How does a binder grip a surface where long, charged side chains are interspersed with tyrosine rings and loop backbone? That is the problem posed by this site on a bacterial secondary thiamine-phosphate synthase enzyme, where a helix and several loops meet. Polar groups are well served by water, so a binder that covers them has to offer partners in return. All structures and outcomes here are computational predictions, and none comes from experiment.

The target sequence is: MPKRYALVNITDLVGGVLERAGVQDGLCFVSAMHITAGVYINDAESGLLRDISRWIETLAPYGRGYEHHQTGEDNADAHLKSFLTNHALTAPVTKGHLDFGTWQQIFYAEFDGRRKKRILVKVTGLAK

The starting binder is a nanobody: EVQLVESGGGLVQAGGSLRLSCVASGIDNLDSLRAWYRQPPGNERDWVATIFEDLTSSADSVKGRFTVSRDNAKNTLYLQMNSLEPEDTATYYCWDRDENIWGQGTLVTVSS

Predicted complex (target, then binder):
């Protein structure tokens, strides 16, 4: 079974797609193609990852009596967590690389891993 | 190998108390979010209580009567059930969010 909740560093995966695309100057768009997942840019330090997980759990606790659960679902917390995180981001591409500030990494946030989900990476710009 | 094993279920009279245990093995994250669910006979599984680190919450139907806790040294999740009522009769399951796994369940029967 896939993990129900995870913050996954996907910076290298996105970088690989960028290298294959051959764009030198442009934009890299990353989107989690589901309403219970998200993407974000932040620091990969392990203590911060634990802080993020605790903070987001405080804001949208698992298991509460959410009105969304009247539909028979049990994942309202995942929808709210996705809402807070956002589903998409854009990163600049310079000289063929992701042009990040110090400590920036791209994360995929899985909030309800019981469902198959897609991550879309689109790169646009000038090849030379 | 990742496993959750519930124990402590049984027959108890209304008004009584029972403590359920869930021993985890093969799980690396001892601070993972864990939850208790219950499945009454002929019904769907219902959420009972959640623990994440020191944060706990419970369903309105059991609030004030049931307390979830954990002992990380024993990698064990507990559910203390007080003031039991016949509607608490169910098979009780523990769940680990990180591994997304369930135990096999332990039956609690509350007689009036």
């Amino acid at each position: 079974m896939p993990k129900r909740y995870a913050l996954v560093n996907i910076t290298d995966l996105v970088g690989g797609v960028l290298e294959r695309a051959g764009v030198q100057d442009g934009l890299c768009f990353v989107s989690a193609m589901h309403i219970t997942a998200g993407v974000y840019i932040n620091d990969a330090e392990s203590g911060l990852l634990r802080d993020i997980s605790r903070w987001i759990e405080t804001l949208a606790p698992y298991g509460r009596g959410y009105e969304h659960h009247q539909t028979g679902e049990d994942n309202a917390d995942a929808h709210l967590k996705s809402f807070l995180t956002n589903h998409a981001l854009t990163a600049p591409v310079t000289k063929g690389h992701l042009d990040f500030g110090t400590w920036q990494q791209i994360f995929y946030a899985e909030f309800d891993g019981r469902r198959k989900k897609r991550i879309l990476v689109k790169v646009t710009g000038l090849a030379k | 190998e990742v496993q959750l094993v519930e124990s402590g279920g049984g027959l108890v009279q209304a008004g009584g108390s029972l403590r359920l245990s869930c021993v985890a093995s093969g799980i690396d994250n001892l601070d993972s979010l864990r939850a208790w669910y219950r499945q009454p006979p002929g019904n769907e599984r219902d959420w009972v209580a959640t623990i994440f680190e020191d944060l706990t919450s419970s369903a309105d139907s059991v609030k004030g009567r049931f307390t979830v806790s954990r002992d990380n040294a024993k990698n064990t999740l507990y559910l203390q059930m007080n003031s039991l009522e016949p509607e608490d009769t169910a098979t009780y399951y523990c769940w680990d969010r990180d591994e997304n796994i369930w135990g096999q369940g332990t039956l609690v029967t509350v007689s009036s």

Residues are numbered sequentially along each chain, without an antibody numbering scheme. In the starting model, binder L33, Y37, T50 and W95 gather around target Y62. The binder's second recognition loop, CDR2, meets the target helix around R54, while CDR3 lies against target R4 and Y5. Each variant is compared with its parent sequence, the best design so far.

What happens when L33K, T50L and N100H are made together? The variant comes out far behind in the prediction and has no reliable placement on the target. In the parent, binder L33 and T50 both rest against target Y62, while binder N100 only grazes the site. A charge or a bulkier side chain may disturb the tyrosine's surroundings, but the three effects cannot be separated.

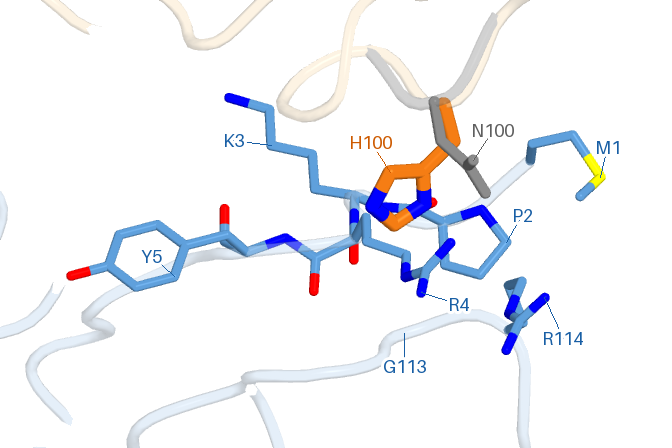
N100H is overlaid on the parent's pose near target M1, R4 and R114, with the old side chain gray, the new one orange and target residues blue. The close-ups each come from a single predicted structure, whose polar contacts are dashed; the discussion ignores those that don't recur across predictions.

How does E99N, in CDR3, compare with the parent? It comes out about level, and the parent sequence stays. The glutamate only brushes target M1 and K3, and the asparagine only brushes M1, so there seems to be little here for the loss of charge to disturb.

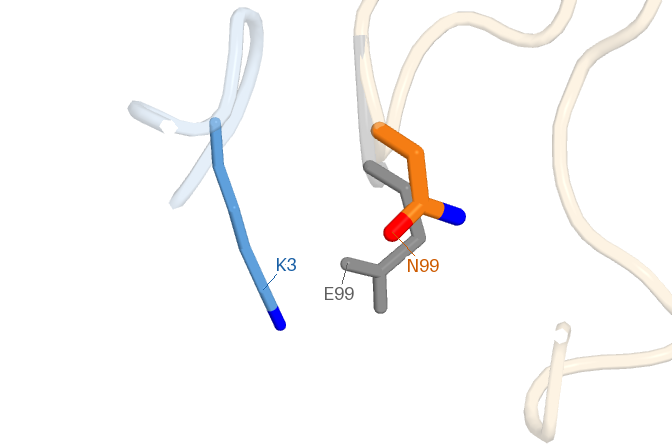
E99N is shown beside target K3.

What does S57E do in CDR2? This variant comes out ahead in the prediction and becomes the parent sequence. The serine scarcely reaches target Y62, whereas the glutamate lies against target P61 and forms a salt bridge with target R64. Its length and negative charge plausibly let it engage a part of the loop that serine cannot.

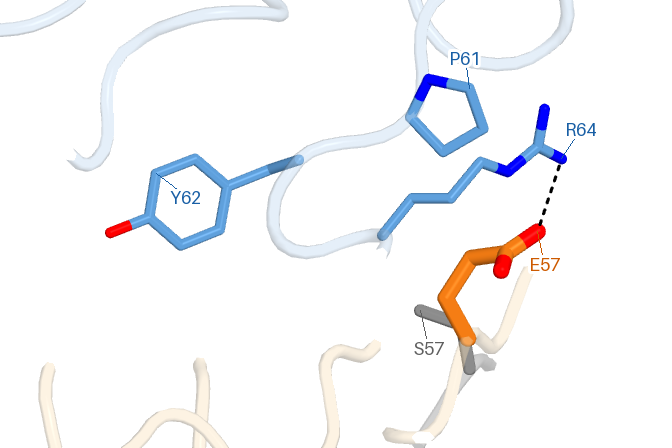
S57E is shown with target P61, Y62 and R64.

What follows from R97P in CDR3? The prediction puts it far behind, with no dependable bound arrangement. Binder R97 lies against target R4 and Y5 and forms a salt bridge with target E57, although it also sits near the like charge of target K81. Proline gives up that reach and charge and restricts the backbone, which this version of the loop apparently cannot absorb.

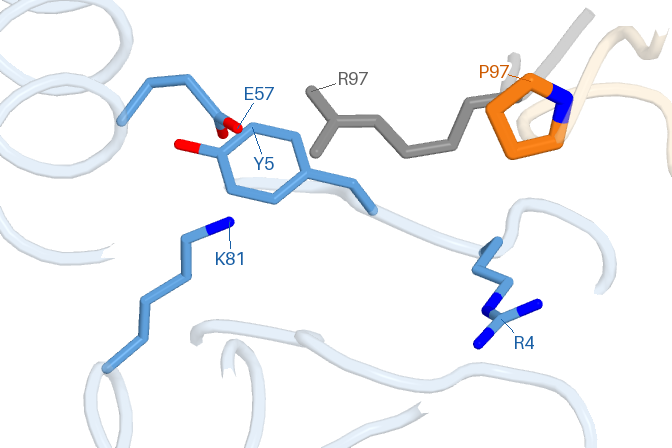
R97P is overlaid on the parent's pose among target R4, Y5, E57 and K81.

How do F52L, E57S and R97M fare as a set? They fall far behind, and the model cannot place the binder with confidence. The mutations remove the ring that lies on the target helix, the salt bridge to target R64 and the salt bridge from binder R97 to target E57. Any of these losses could contribute.

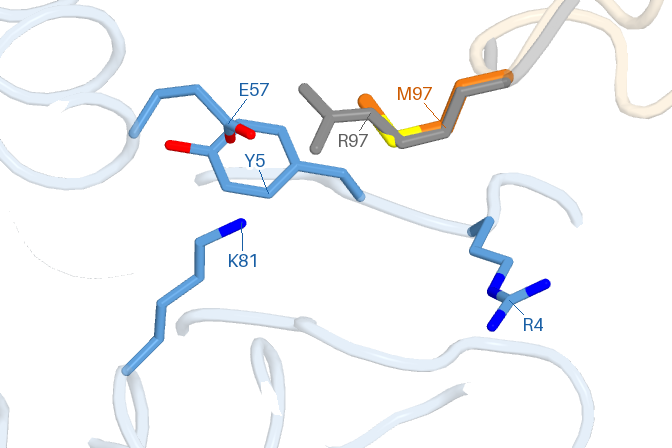
R97M is overlaid on the parent's pose near target R4, Y5, E57 and K81.

Where does D98Y leave the design? It comes out behind in the prediction. The aspartate hardly meets target K3, while the tyrosine rests against it, and binder E99 gains a salt bridge to the same lysine. These added contacts do not explain the setback, a reminder that more contact need not mean stronger predicted binding.

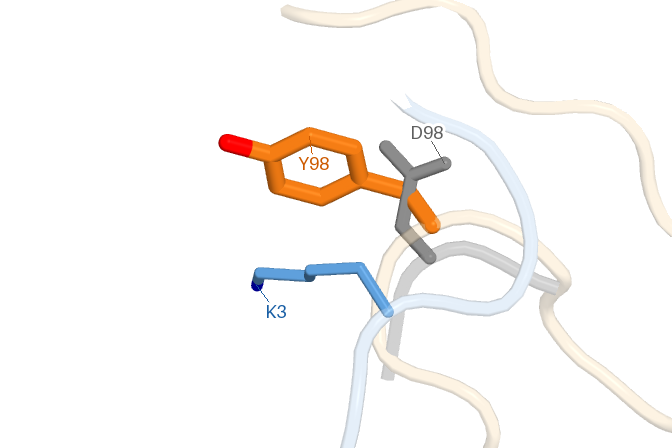
D98Y is shown next to target K3.

What is the effect of combining N29D, E53D and E57S? The variant lands behind its parent. Binder position 29 has no lasting contact in either form, and D53 keeps the salt bridge to target R54 but loses the glutamate's packing against it. Binder S57 gives up target P61 and R64, and binder T50 loses its hold on target Y62. New contacts from CDR3 to target K3 and R4 evidently do not compensate. Undoing the helpful S57E mutation is a likely part of the cost.

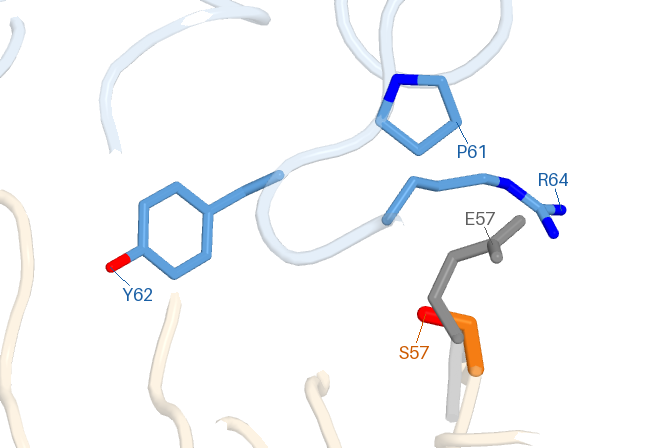
E57S is shown with target P61, Y62 and R64.

What happens when CDR3 takes W95Y, R97P and N100Y together? The variant comes out ahead, and all three mutations pass into the parent sequence. Where N100 has no lasting contact, Y100 lies against target R4 and R114 and hydrogen-bonds to target D112 and the backbone of G113 and R114. Binder Y95 trades tryptophan's packing against target R4 and Y62 for a hydrogen bond to R4. Binder P97 rests on target Y62, and the backbones of P97 and D98 both hydrogen-bond to target R4.

R97P alone falls far behind, so its effect depends on its neighbors. Perhaps the new tyrosines support a loop shape that proline can then stiffen, but the gain belongs to the combination.

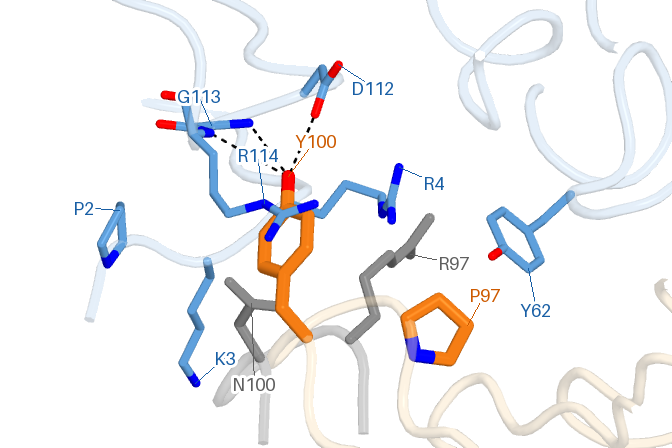
N100Y and R97P are shown with target R4, Y62, D112, G113 and R114.

How does the design respond to E53Q, E57Y and Y100R? It drops far behind in the prediction. Binder Q53 has a hydrogen bond to target R54 in place of a salt bridge. Binder Y57 contacts target E57, P61 and Y62 but loses the salt bridge to target R64. Binder R100 pairs with target D112, yet forfeits the tyrosine's hydrogen bonds to backbone and brings positive charge close to target R4. All three mutations make the binder more positive opposite arginines, which is a plausible shared cost.

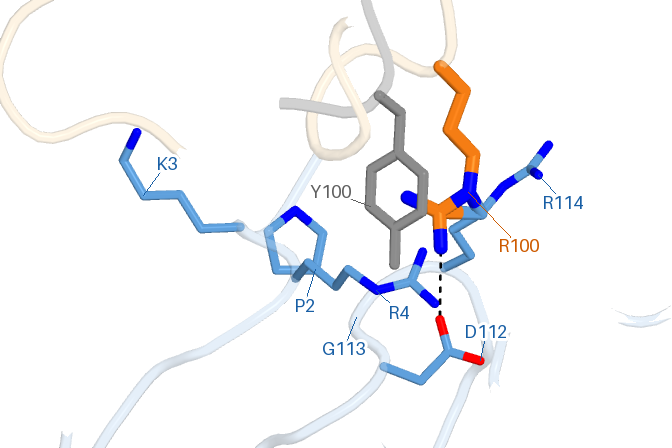
Y100R is shown among target R4, D112, G113 and R114.

What comes of L33I, F52V and Y100L? This variant finishes far behind, without a convincing bound position. In the parent, binder L33 touches target Y5 and Y62, F52 covers part of the target helix, and Y100 links target R4 to the loop around target D112. The replacements are all hydrophobic, but they lack the broad rings at 52 and 100 and the tyrosine's hydroxyl, which may account for the result.

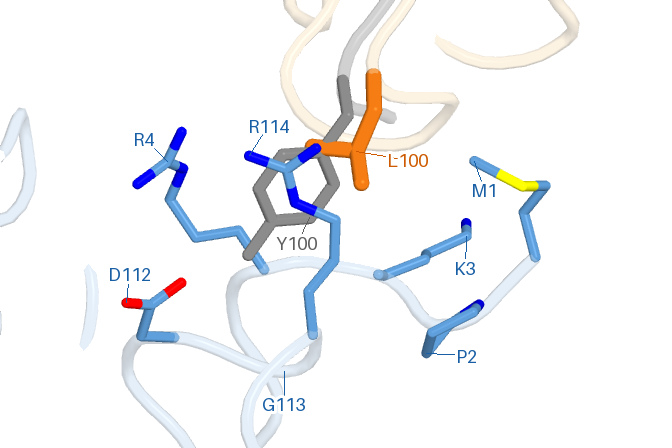
Y100L is overlaid on the parent's pose near target R4, D112, G113 and R114.

What does T50A do on its own? It puts the variant far behind, and no trustworthy complex emerges. Binder T50 sits against target Y62 and hydrogen-bonds to its backbone. Alanine has no hydroxyl and less bulk, which suggests that threonine's polar bond, its fit or both help to seat the binder.

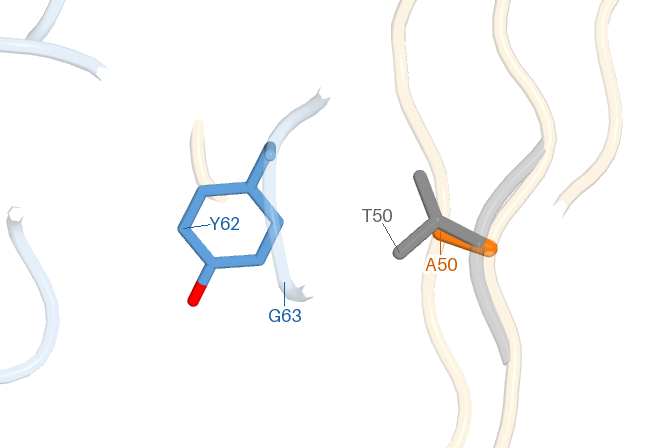
T50A is overlaid on the parent's pose beside target Y62 and G63.

How does Y100K fare? The prediction places it far behind. Lysine forms a salt bridge with target D112 but, like arginine, sits near the positive target R4. The tyrosine's packing and its bonds to target backbone disappear, as do the hydrogen bonds from binder Y95, P97 and D98 to target R4. Y100 therefore appears to help hold the surrounding loop in place.

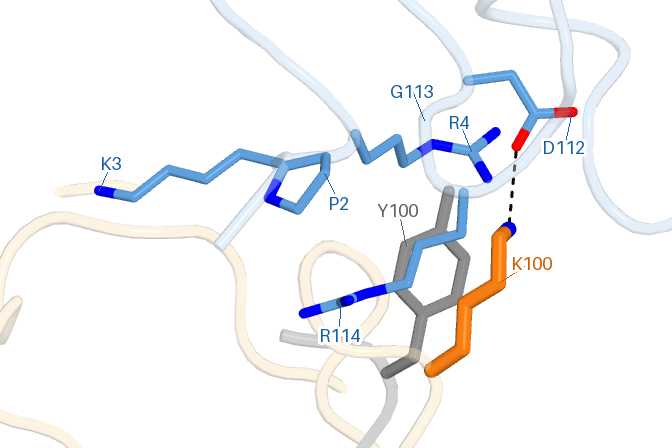
Y100K is shown with target R4, D112, G113 and R114.

What is the result of F52L alone? The variant comes out far behind, with no well-defined place on the target. Binder F52 rests against target R54 and E57, whose side chains offer nonpolar stretches beneath their charged tips. Leucine is also hydrophobic, so the size or flatness of the ring is probably what suits this helix.

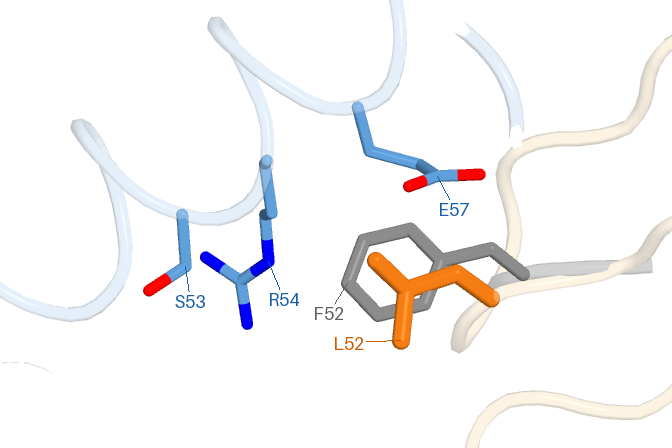
F52L is overlaid on the parent's pose with target S53, R54 and E57.

Where do L33I, L55D and E99N leave the design? It comes out roughly even, and the mutations are not carried forward. Binder I33 keeps target Y62 while exchanging target Y5 for target E57. Binder D55 loses the leucine's contact with target R54 and T58, and neighboring D54 loses its salt bridge to R54. Binder N99 holds target K3 with a hydrogen bond in place of a salt bridge. New contacts from binder W47 to target G63 and G65 may offset these losses, or the lost contacts may matter little.

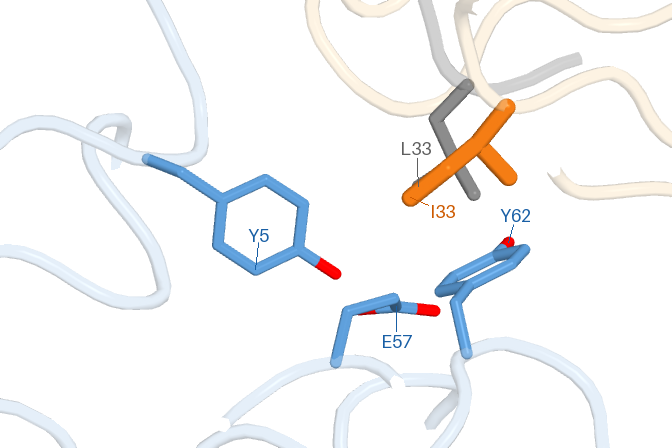
L33I is shown with target Y5, E57 and Y62.

What happens with E53K, D54E and P97I? The variant trails far behind, and its bound position is uncertain. Binder E53 and D54 both form salt bridges with target R54 in the parent, so a lysine at 53 could turn attraction into repulsion. Isoleucine also removes proline's constraint on CDR3 beside target R4 and Y62. No single mutation can be assigned the loss.

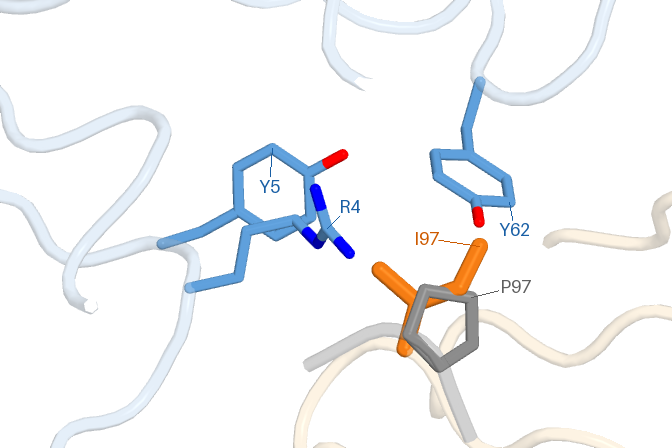
P97I is overlaid on the parent's pose near target R4, Y5 and Y62.

How does P97D compare with the parent? It comes out far behind in the prediction. Aspartate gains a salt bridge with target R4, but the proline's backbone hydrogen bond to R4 and its contact with target Y62 are gone. Binder D98 also loses its hydrogen bonds to the backbone of R4. The loop's backbone fit seems to be worth more than an added charge pair.

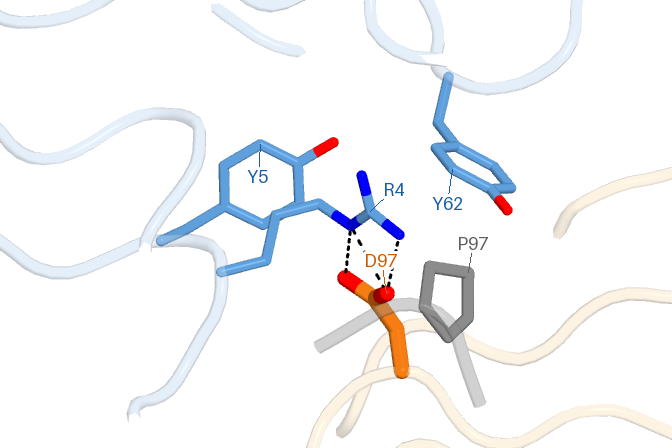
P97D is shown with target R4, Y5 and Y62.

What do E53Q, D98Y and Y100W do together? They leave the variant far behind, with no reliable model of the complex. E53Q removes a charge facing target R54, and D98Y replaces an aspartate that hydrogen-bonds to the backbone of target R4 and Y5. Tryptophan keeps position 100 aromatic, but it is larger and has no hydroxyl. Each is a possible cause, and this variant does not distinguish them.

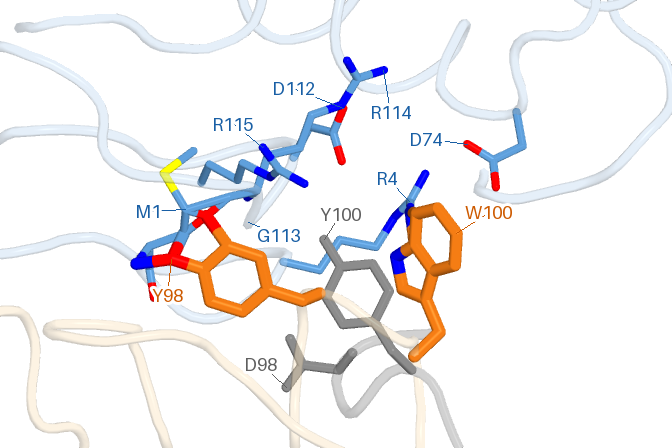
Y100W and D98Y are shown with target R4, D74, D112 and R114.

The best design overall carries S57E, W95Y, R97P and N100Y. It comes out far ahead of the starting nanobody in the prediction, and its interface is modelled with moderate confidence.

Its sequence is: EVQLVESGGGLVQAGGSLRLSCVASGIDNLDSLRAWYRQPPGNERDWVATIFEDLTESADSVKGRFTVSRDNAKNTLYLQMNSLEPEDTATYYCYDPDEYIWGQGTLVTVSS

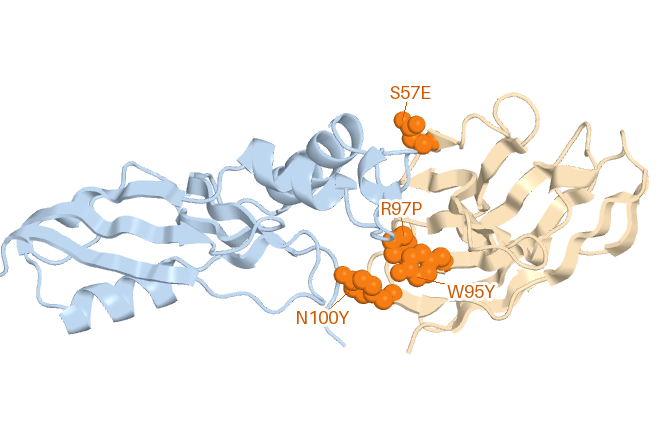
The whole final complex is shown with the target pale blue, the binder pale orange and the side chains that differ from the start as orange spheres.

What, then, does this target want from a binder? Around target Y62, the predictions favor a close fit with polar partners: threonine at binder position 50, supported in the model by Y37 and an aliphatic side chain at 33. On the target helix they favor phenylalanine at binder 52, with acidic side chains nearby facing target R54, though the separate roles of binder E53 and D54 are not isolated. Glutamate at binder 57 extends the interface to target P61 and R64.

In CDR3, the predictions favor Y95, P97 and Y100 as a set, with D98 retained. This arrangement pairs binder backbone with target R4 and lets Y100 reach target D112, G113 and R114. There appears to be more freedom at binder 55 and 99. The predictions disfavor trimming T50 to alanine, exchanging the F52 ring for an aliphatic side chain, placing positive charge at 100, and introducing P97 without its accompanying tyrosines. They also disfavor gaining a salt bridge at the expense of the backbone hydrogen bonds that hold CDR3 against the target.